# Shaping a nanobody against translation initiation factor 2 subunit beta

A cysteine in a loop of translation initiation factor 2 subunit beta marks one side of the site studied here. The rest of the site includes an exposed strand edge and a helix bearing both acidic and hydrophobic side chains. The binder is a nanobody whose CDR3 runs along that strand and reaches the helix.

Target sequence: MEYDDMLDRAMEETPEIDGTSERFEVPDPDIRQEGNVTVYENFQSTCSRLGREDDHVMKFLQNDLGTSGHIDESGRVRLTGEFDATRIEASIDEYVDEFVLCSECGLPDTQLEREQGALLLRCEACGARSATSE

Starting nanobody: EVQLVESGGGVVQPGGSLRLSCAASGFTESTLGMYWYRQAAGIERELIASILDSGGTHYVDSVKGRFTISRDNSENTMYLQMNSLRAEDTGLYYCARFELLGGSRFNLALYWGQGTLVTVSS

Backbone model:
């Protein structure tokens, strides 16, 4: 889903108000099975929407699902094993909750910073810093 | 149908005080909380204070200790008490409200008011 498409959807779905409106939406996973391999079709665009590096999201998925995989040249993830869209969605939601949304103000305007081996979440909107599980 | 209406802006001398208000109406979804942003000339709009639905408050360093965010018991109106105002506090002040579409923190809509102007000049 293109960034412009997301803004268009928000304008159509949001009640009309004075001023402007914006929307943050975690994309639904587009999942396809190829035998004993699960293909996450919209992985790269999801990472772009989240503002996070493909490798970091991929590492989280592998650990959470208890599997291994790789990112192909098209930006899709190929995971060993059979995982449905609901399971992948739950995993991505956990990633967003821990590594994207500010625990203080709830906004997604955040960055990850490595400090002394610990990964911290810094909110660019309110300046809060919080620990992640890493 | 949803509205956010800011008021209370004006011209004040340095060291002075202003109290901004934001009245929210027409909202039916769950909310994360309400927020004050400001926009100075040549700068992108910045979050300066928040009050979460849980009651927690947060402030950026540049206003901490000088500004206080609060809300009334009905939670329909949010306030920003601004004390010890400085020239760099001049700007448009926007009330904002995040709603959880379908109750989900992974599906947020951010609504803005029109802004109220604060001018701090000697």
């Amino acid at each position: 889903m293109e960034y412009d498409d997301m803004l268009d959807r928000a304008m159509e779905e949001t009640p009309e108000i004075d001023g402007t409106s914006e929307r943050f939406e975690v994309p639904d996973p587009d999942i396809r099975q190829e035998g004993n391999v699960t293909v996450y079709e919209n992985f790269q665009s999801t990472c772009s929407r989240l503002g996070r590096e493909d490798d970091h999201v991929m590492k989280f998925l592998q650990n959470d699902l208890g599997t291994s995989g790789h990112i192909d040249e098209s930006g899709r993830v190929r995971l060993t094993g059979e995982f449905d869209a609901t399971r992948i969605e739950a995993s991505i939601d956990e990633y967003v909750d821990e590594f994207v949304l500010c625990s203080e103000c709830g906004l997604p305007d955040t960055q990850l910073e490595r400090e002394q081996g610990a990964l911290l979440l810094r909110c660019e909107a309110c300046g809060a810093r919080s620990a992640t599980s890493e | 149908e949803v509205q956010l209406v800011e008021s209370g802006g004006g011209v004040v001398q340095p060291g002075g005080s202003l109290r901004l208000s934001c009245a929210a109406s027409g909202f039916t979804e769950s909310t994360l909380g309400m927020y004050w942003y400001r926009q100075a000339a040549g700068i992108e709009r910045e979050l300066i204070a928040s009050i979460l639905d849980s009651g927690g408050t947060h402030y950026v360093d540049s206003v901490k200790g000088r500004f206080t965010i609060s809300r009334d018991n009905s939670e329909n109106t949010m306030y920003l008490q601004m004390n010890s105002l400085r020239a760099e506090d001049t700007g448009l002040y926007y009330c904002a409200r995040f709603e959880l579409l379908g109750g989900s923190r992974f599906n947020l809509a951010l609504y803005w008011g029109q802004g109220t102007l604060v001018t701090v000049s000697s």

All structures and binding effects described here are predicted by computer, and none is measured. Residues are numbered sequentially along each chain, not by an antibody scheme. Each variant is built on the running best, initially the starting nanobody, and compared with it.

## CDR3 and the target helix

The first variant puts histidine in place of the binder's Phe106 and serine in place of both Asn107 and Ala109. Phe106 pairs its backbone with target Val26 and rests against that residue, Asp93, Val96, Asp97 and Leu101. Asn107 hydrogen-bonds to target Arg23, while Ala109 only grazes target Glu22.

Computed binding goes down. His106 keeps the backbone pairing and hydrogen-bonds to target Asp93 and Asp97, but Ser107 loses the bond to Arg23, and neither serine makes much contact. That lost bond may be the cost, though the swaps are not separated here.

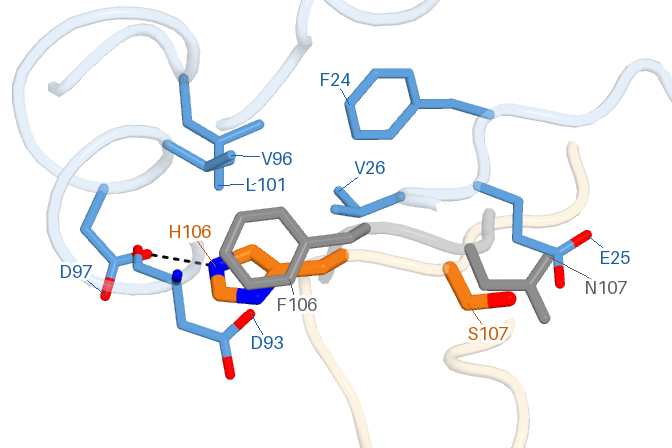
Histidine in place of Phe106 and serine in place of Asn107 near target Phe24, Val26, Asp93 and Asp97, with the old binder laid onto the new pose, old side chains gray, new ones orange and target residues blue. In every panel, a dashed line is a polar contact in that particular model; the description keeps to bonds found in a majority of the models.

Next comes leucine in place of the binder's Arg105, which forms a salt bridge with target Asp97. This variant is a far poorer predicted binder, and no reliable bound structure emerges. The starting CDR3 seems to depend on having a positive charge beside the acidic helix.

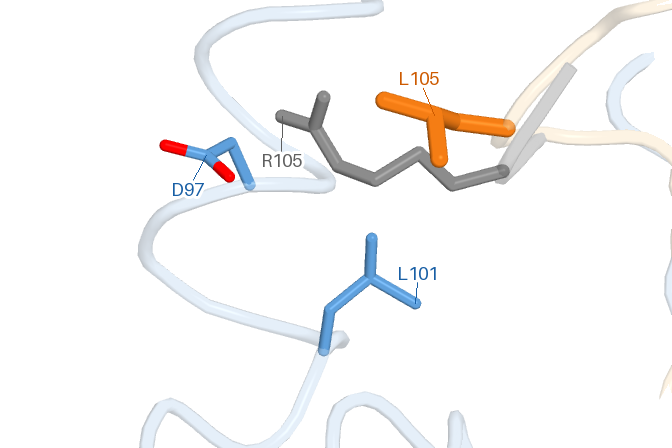
Leucine in place of Arg105, beside target Asp97 and Leu101.

## Around the target's Cys105

The binder's Tyr35, in CDR1, hydrogen-bonds to the backbone of target Cys105. With phenylalanine in place of Tyr35, computed binding drops sharply, and the nanobody's placement becomes uncertain. Only a hydroxyl is removed, which suggests that its hydrogen bond helps secure the starting arrangement.

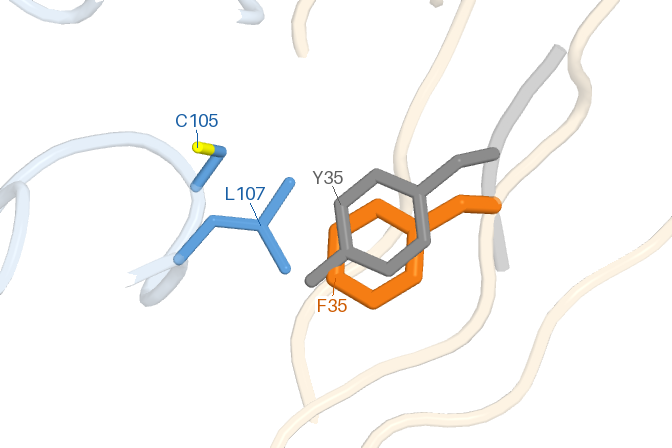
Phenylalanine in place of Tyr35, beside target Cys105 and Leu107.

A broader variant puts arginine in place of the binder's Tyr35, glutamate in place of Phe106 and arginine in place of Ala109. The old residues respectively bond to the cysteine loop, lie against the helix and brush target Glu22. The result is a much poorer predicted binder with no dependable pose. Glutamate may be repelled by the acidic helix, but any of these swaps could contribute.

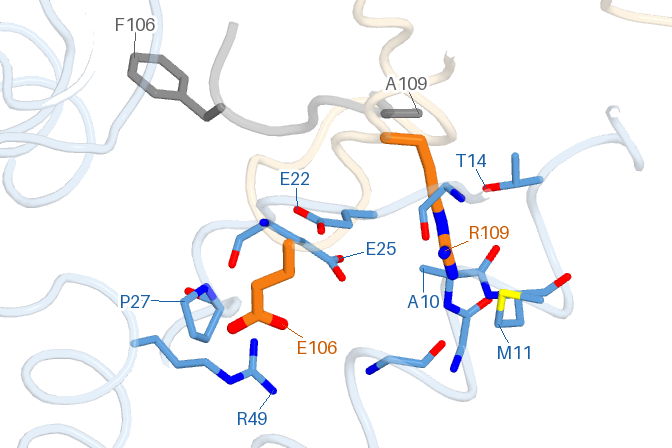
Glutamate in place of Phe106 and arginine in place of Ala109, laid onto the earlier design's pose, with target residues including Ser21, Glu22, Glu25 and Pro27.

In CDR2, glutamine in place of Ser50 lengthens a side chain that only just reaches target Cys105. Computed binding falls steeply, and the complex cannot be modelled with confidence. There may be too little room here for a larger residue.

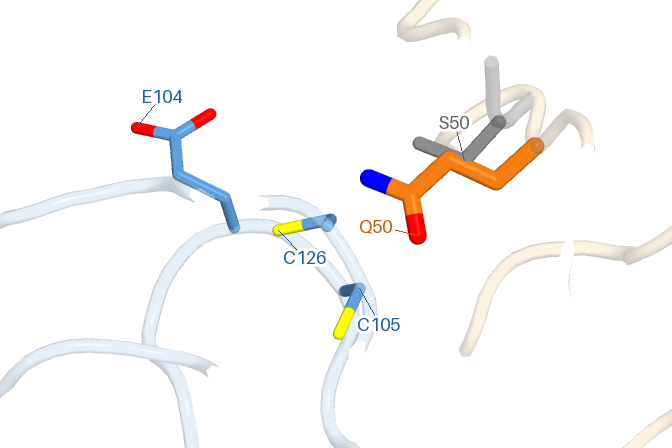
Glutamine in place of Ser50, near target Glu104, Cys105 and Cys126.

## Binder position 106 and CDR1

Histidine in place of the binder's Phe106 now appears alone, changing the ring that lies against target Val26 and the helix. Computed binding is about the same, so the starting nanobody remains the running best.

The histidine again hydrogen-bonds to target Asp93 and Asp97, while binder Arg105 takes up contact with target Leu101. Polar gains plausibly offset lost packing. This also points to one or both serines as the source of the first variant's decline.

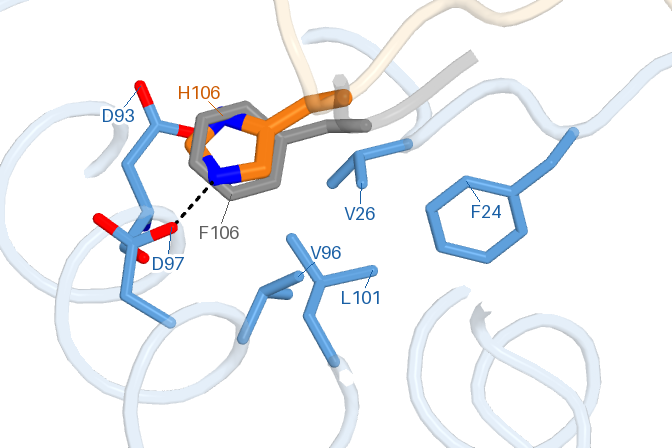
Histidine in place of Phe106, among target Phe24, Val26, Asp93, Val96, Asp97 and Leu101.

Another variant combines histidine in place of the binder's Tyr35, valine in place of Glu99 and arginine in place of Phe106. Tyr35 bonds to the cysteine loop and Phe106 leans on the helix, whereas Glu99 has no lasting target contact. Computed binding goes up greatly, and all three swaps pass into the new running best.

The nanobody shifts on the target. Arg106 retains the backbone pairing with target Val26, lies against Val26, Glu89 and Ile92, and forms salt bridges with Asp28, Glu89 and Asp93. His35 rests on target Leu107, without the old hydrogen bond. Binder Phe98 gains contact with target Gly106 and Pro108, and binder Arg105 with target Asp93. A long, positive side chain reaching an acidic cluster is an attractive explanation, although this variant cannot assign the credit to one swap.

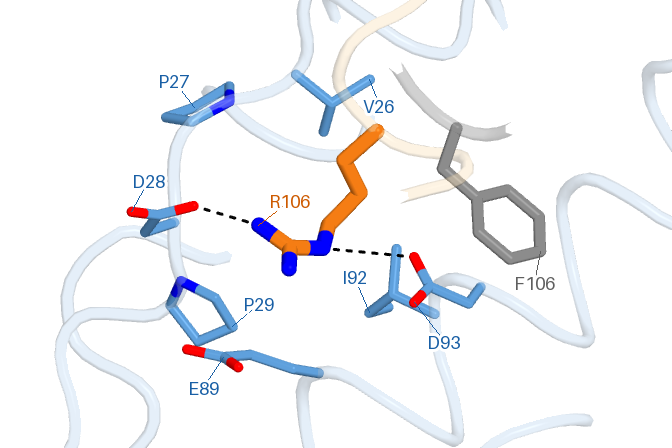
Arginine in place of Phe106, with target Val26, Asp28, Glu89, Ile92 and Asp93.

On this background, the binder receives alanine in place of His35, lysine in place of Ser50 and phenylalanine in place of Leu110. His35 and Leu110 both touch target Leu107, Leu110 also pairs its backbone with target Glu22, and Ser50 now sits against target Cys105. This is a far poorer predicted binder, lacking a well-defined pose. A gap at position 35 or crowding at the other positions could spoil the fit against the loop.

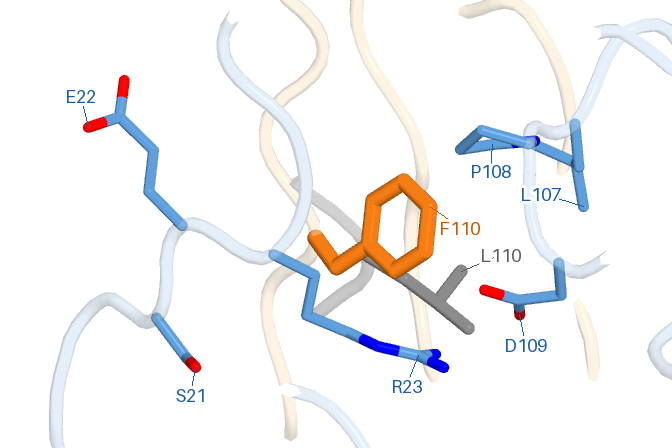
Phenylalanine in place of Leu110, near target Ser21, Glu22, Arg23, Leu107 and Pro108.

Arginine in place of Ser30 alters a CDR1 residue that makes no consistent contact with the target. Computed binding goes up, and Arg30 joins the running best. The arginine finds no steady partner either, so contacts do not explain the gain. Longer-range attraction to this acidic target is one possibility.

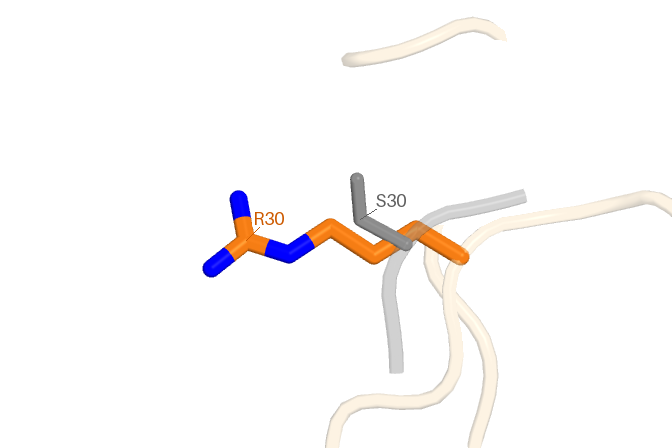
Arginine in place of Ser30, with no target residue near enough to be drawn.

The next swap is tyrosine in place of the binder's Arg106, the residue salt-bridged to target Asp28, Glu89 and Asp93. Computed binding goes down by a wide margin.

In a shifted pose, tyrosine keeps the backbone pairing and lies against target Val26, Asp93, Val96 and Leu101, much as phenylalanine did. The salt bridges at position 106 disappear, and binder Arg105 loses its hold on target Val96 and Asp97. Aromatic packing apparently cannot replace what arginine supplies.

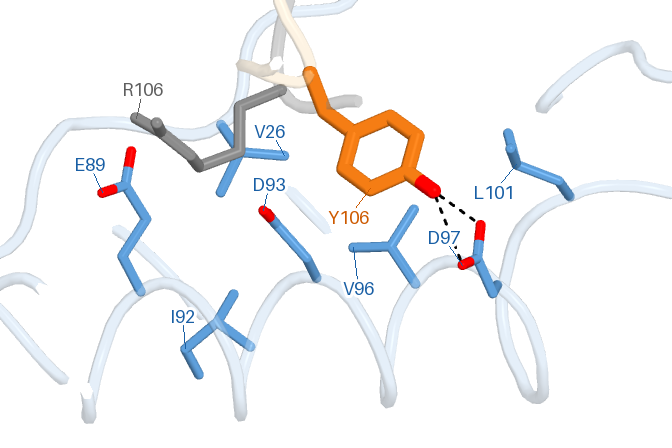
Tyrosine in place of Arg106, among target Val26, Glu89, Asp93, Val96 and Leu101.

Methionine in place of the binder's Arg106 then arrives together with threonine in place of Glu29 and valine in place of Ser50. Arg106 engages the acidic cluster, Glu29 has no stable target partner, and Ser50 touches target Cys105. The variant is a much poorer predicted binder and cannot be placed reliably. Methionine is flexible but uncharged, and branched valine may crowd the loop, so either could be responsible.

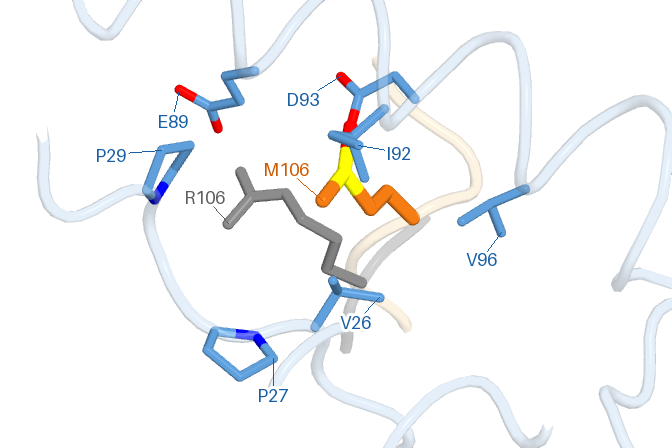
Methionine in place of Arg106, near target Val26, Glu89, Ile92 and Asp93.

## Packing along the cysteine loop

The binder's Leu52, in CDR2, rests against target Cys105. Serine in place of Leu52 sends computed binding sharply down and leaves the bound structure uncertain. A small polar side chain probably cannot give the cysteine the hydrophobic cover that leucine does.

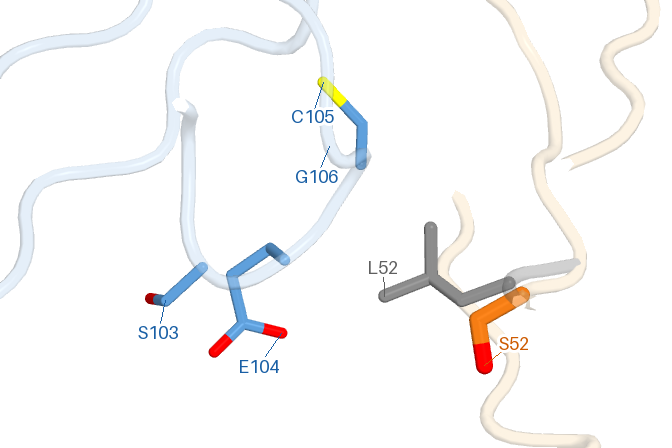
Serine in place of Leu52, laid onto the earlier design's pose beside target Ser103, Glu104, Cys105 and Gly106.

Leucine in place of Phe98 changes a CDR3 residue lying on target Leu107 and Pro108. Computed binding hardly moves, and the running best keeps phenylalanine. The pose adjusts so that Leu98 meets target Gly106 and Leu107, binder His35 reaches target Cys105, and binder Leu52 reaches target Glu104. Hydrophobic bulk seems to suffice here without an aromatic ring.

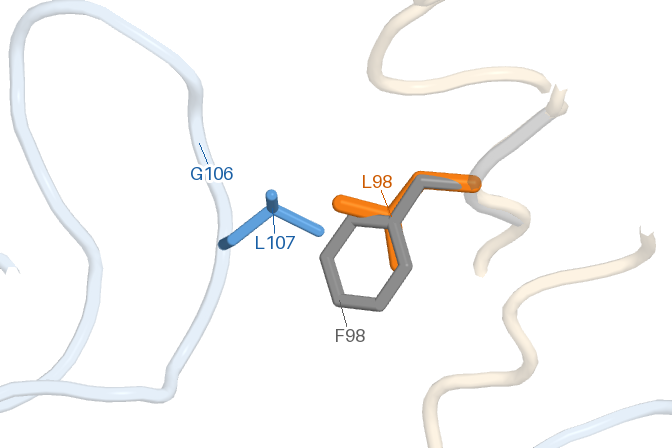
Leucine in place of Phe98 beside target Gly106 and Leu107, with the old binder laid onto the new pose.

## Binder positions 105 and 106 at the helix

Leucine in place of the binder's Arg105 is now tried on the current running best. Here the arginine lies along target Asp93, Val96 and Asp97 and forms a salt bridge with Asp97. The variant is a better predicted binder and becomes the running best.

Leu105 touches the same residues without the salt bridge. The identical swap greatly lowered computed binding in the starting nanobody, so its effect depends on context. A likely reading is that Arg106 now provides the charge pairing, freeing position 105 for hydrophobic packing, though the backgrounds also differ elsewhere.

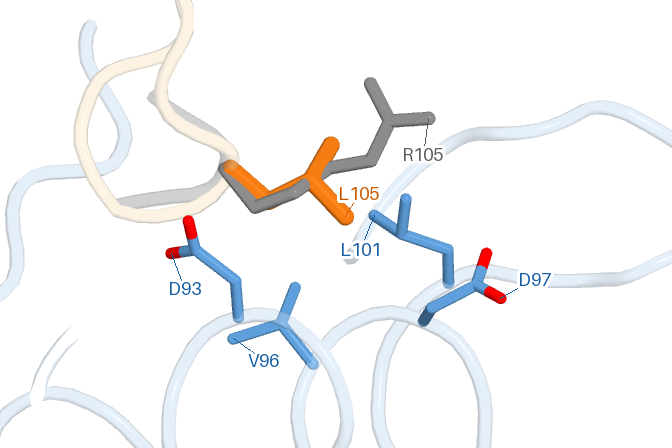
Leucine in place of Arg105, with target Asp93, Val96, Asp97 and Leu101.

Phenylalanine in place of Arg106 restores the binder's original residue at the position now paired with target Asp28, Glu89 and Asp93. Computed binding goes far down, with no trustworthy pose. The variant recreates the Leu105 and Phe106 pair seen earlier, supporting the idea that this stretch of CDR3 needs a positive charge.

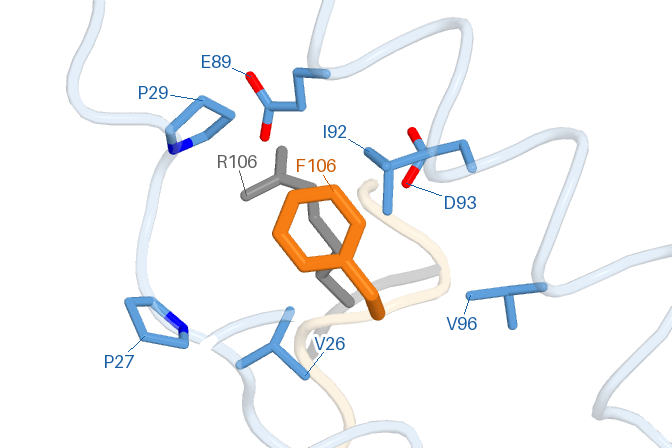
Phenylalanine in place of Arg106, near target Val26, Glu89, Ile92, Asp93 and Val96.

## The whole interface

The best design overall carries Arg30, His35, Val99, Leu105 and Arg106. It is a far better predicted binder than the starting nanobody, and its interface is modelled with confidence.

Final nanobody: EVQLVESGGGVVQPGGSLRLSCAASGFTERTLGMHWYRQAAGIERELIASILDSGGTHYVDSVKGRFTISRDNSENTMYLQMNSLRAEDTGLYYCARFVLLGGSLRNLALYWGQGTLVTVSS

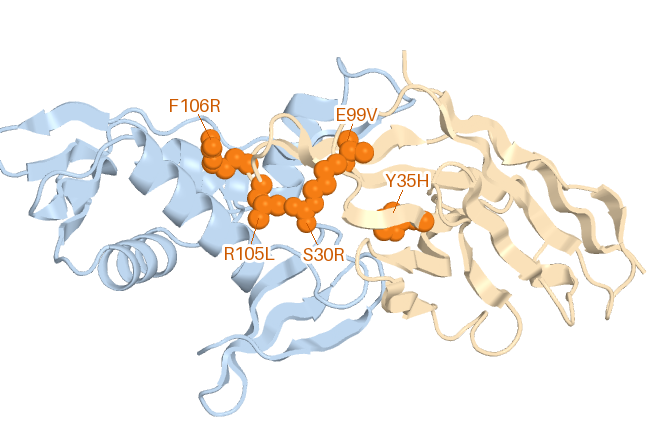
The final complex, with the target pale blue, the binder pale orange and side chains that differ from the start as orange spheres.

At the helix, the predictions favor arginine at binder position 106, reaching target Glu89, Asp93 and the nearby loop residue Asp28. With that arginine present, they prefer leucine at position 105. Along the target strand and its flanks, binder Arg106, Leu108, Leu110 and Trp112 pair backbones with target Val26, Phe24, Glu22 and Thr20. Binder Asn107 bonds to target Arg23 and appears worth keeping.

Against the cysteine loop, the predictions favor a small serine at binder position 50, hydrophobic leucine at 52, and either phenylalanine or leucine at 98. Histidine fits at 35, although neither it nor Val99 is tested alone. Outside the direct contacts, arginine is preferred to serine at 30.

The swaps to avoid, by these predictions, are those that take the charge from binder Arg106, enlarge Ser50, make position 52 small and polar, or strip the hydroxyl from Tyr35 in the starting arrangement. Position 105 should give up its charge only when position 106 supplies one.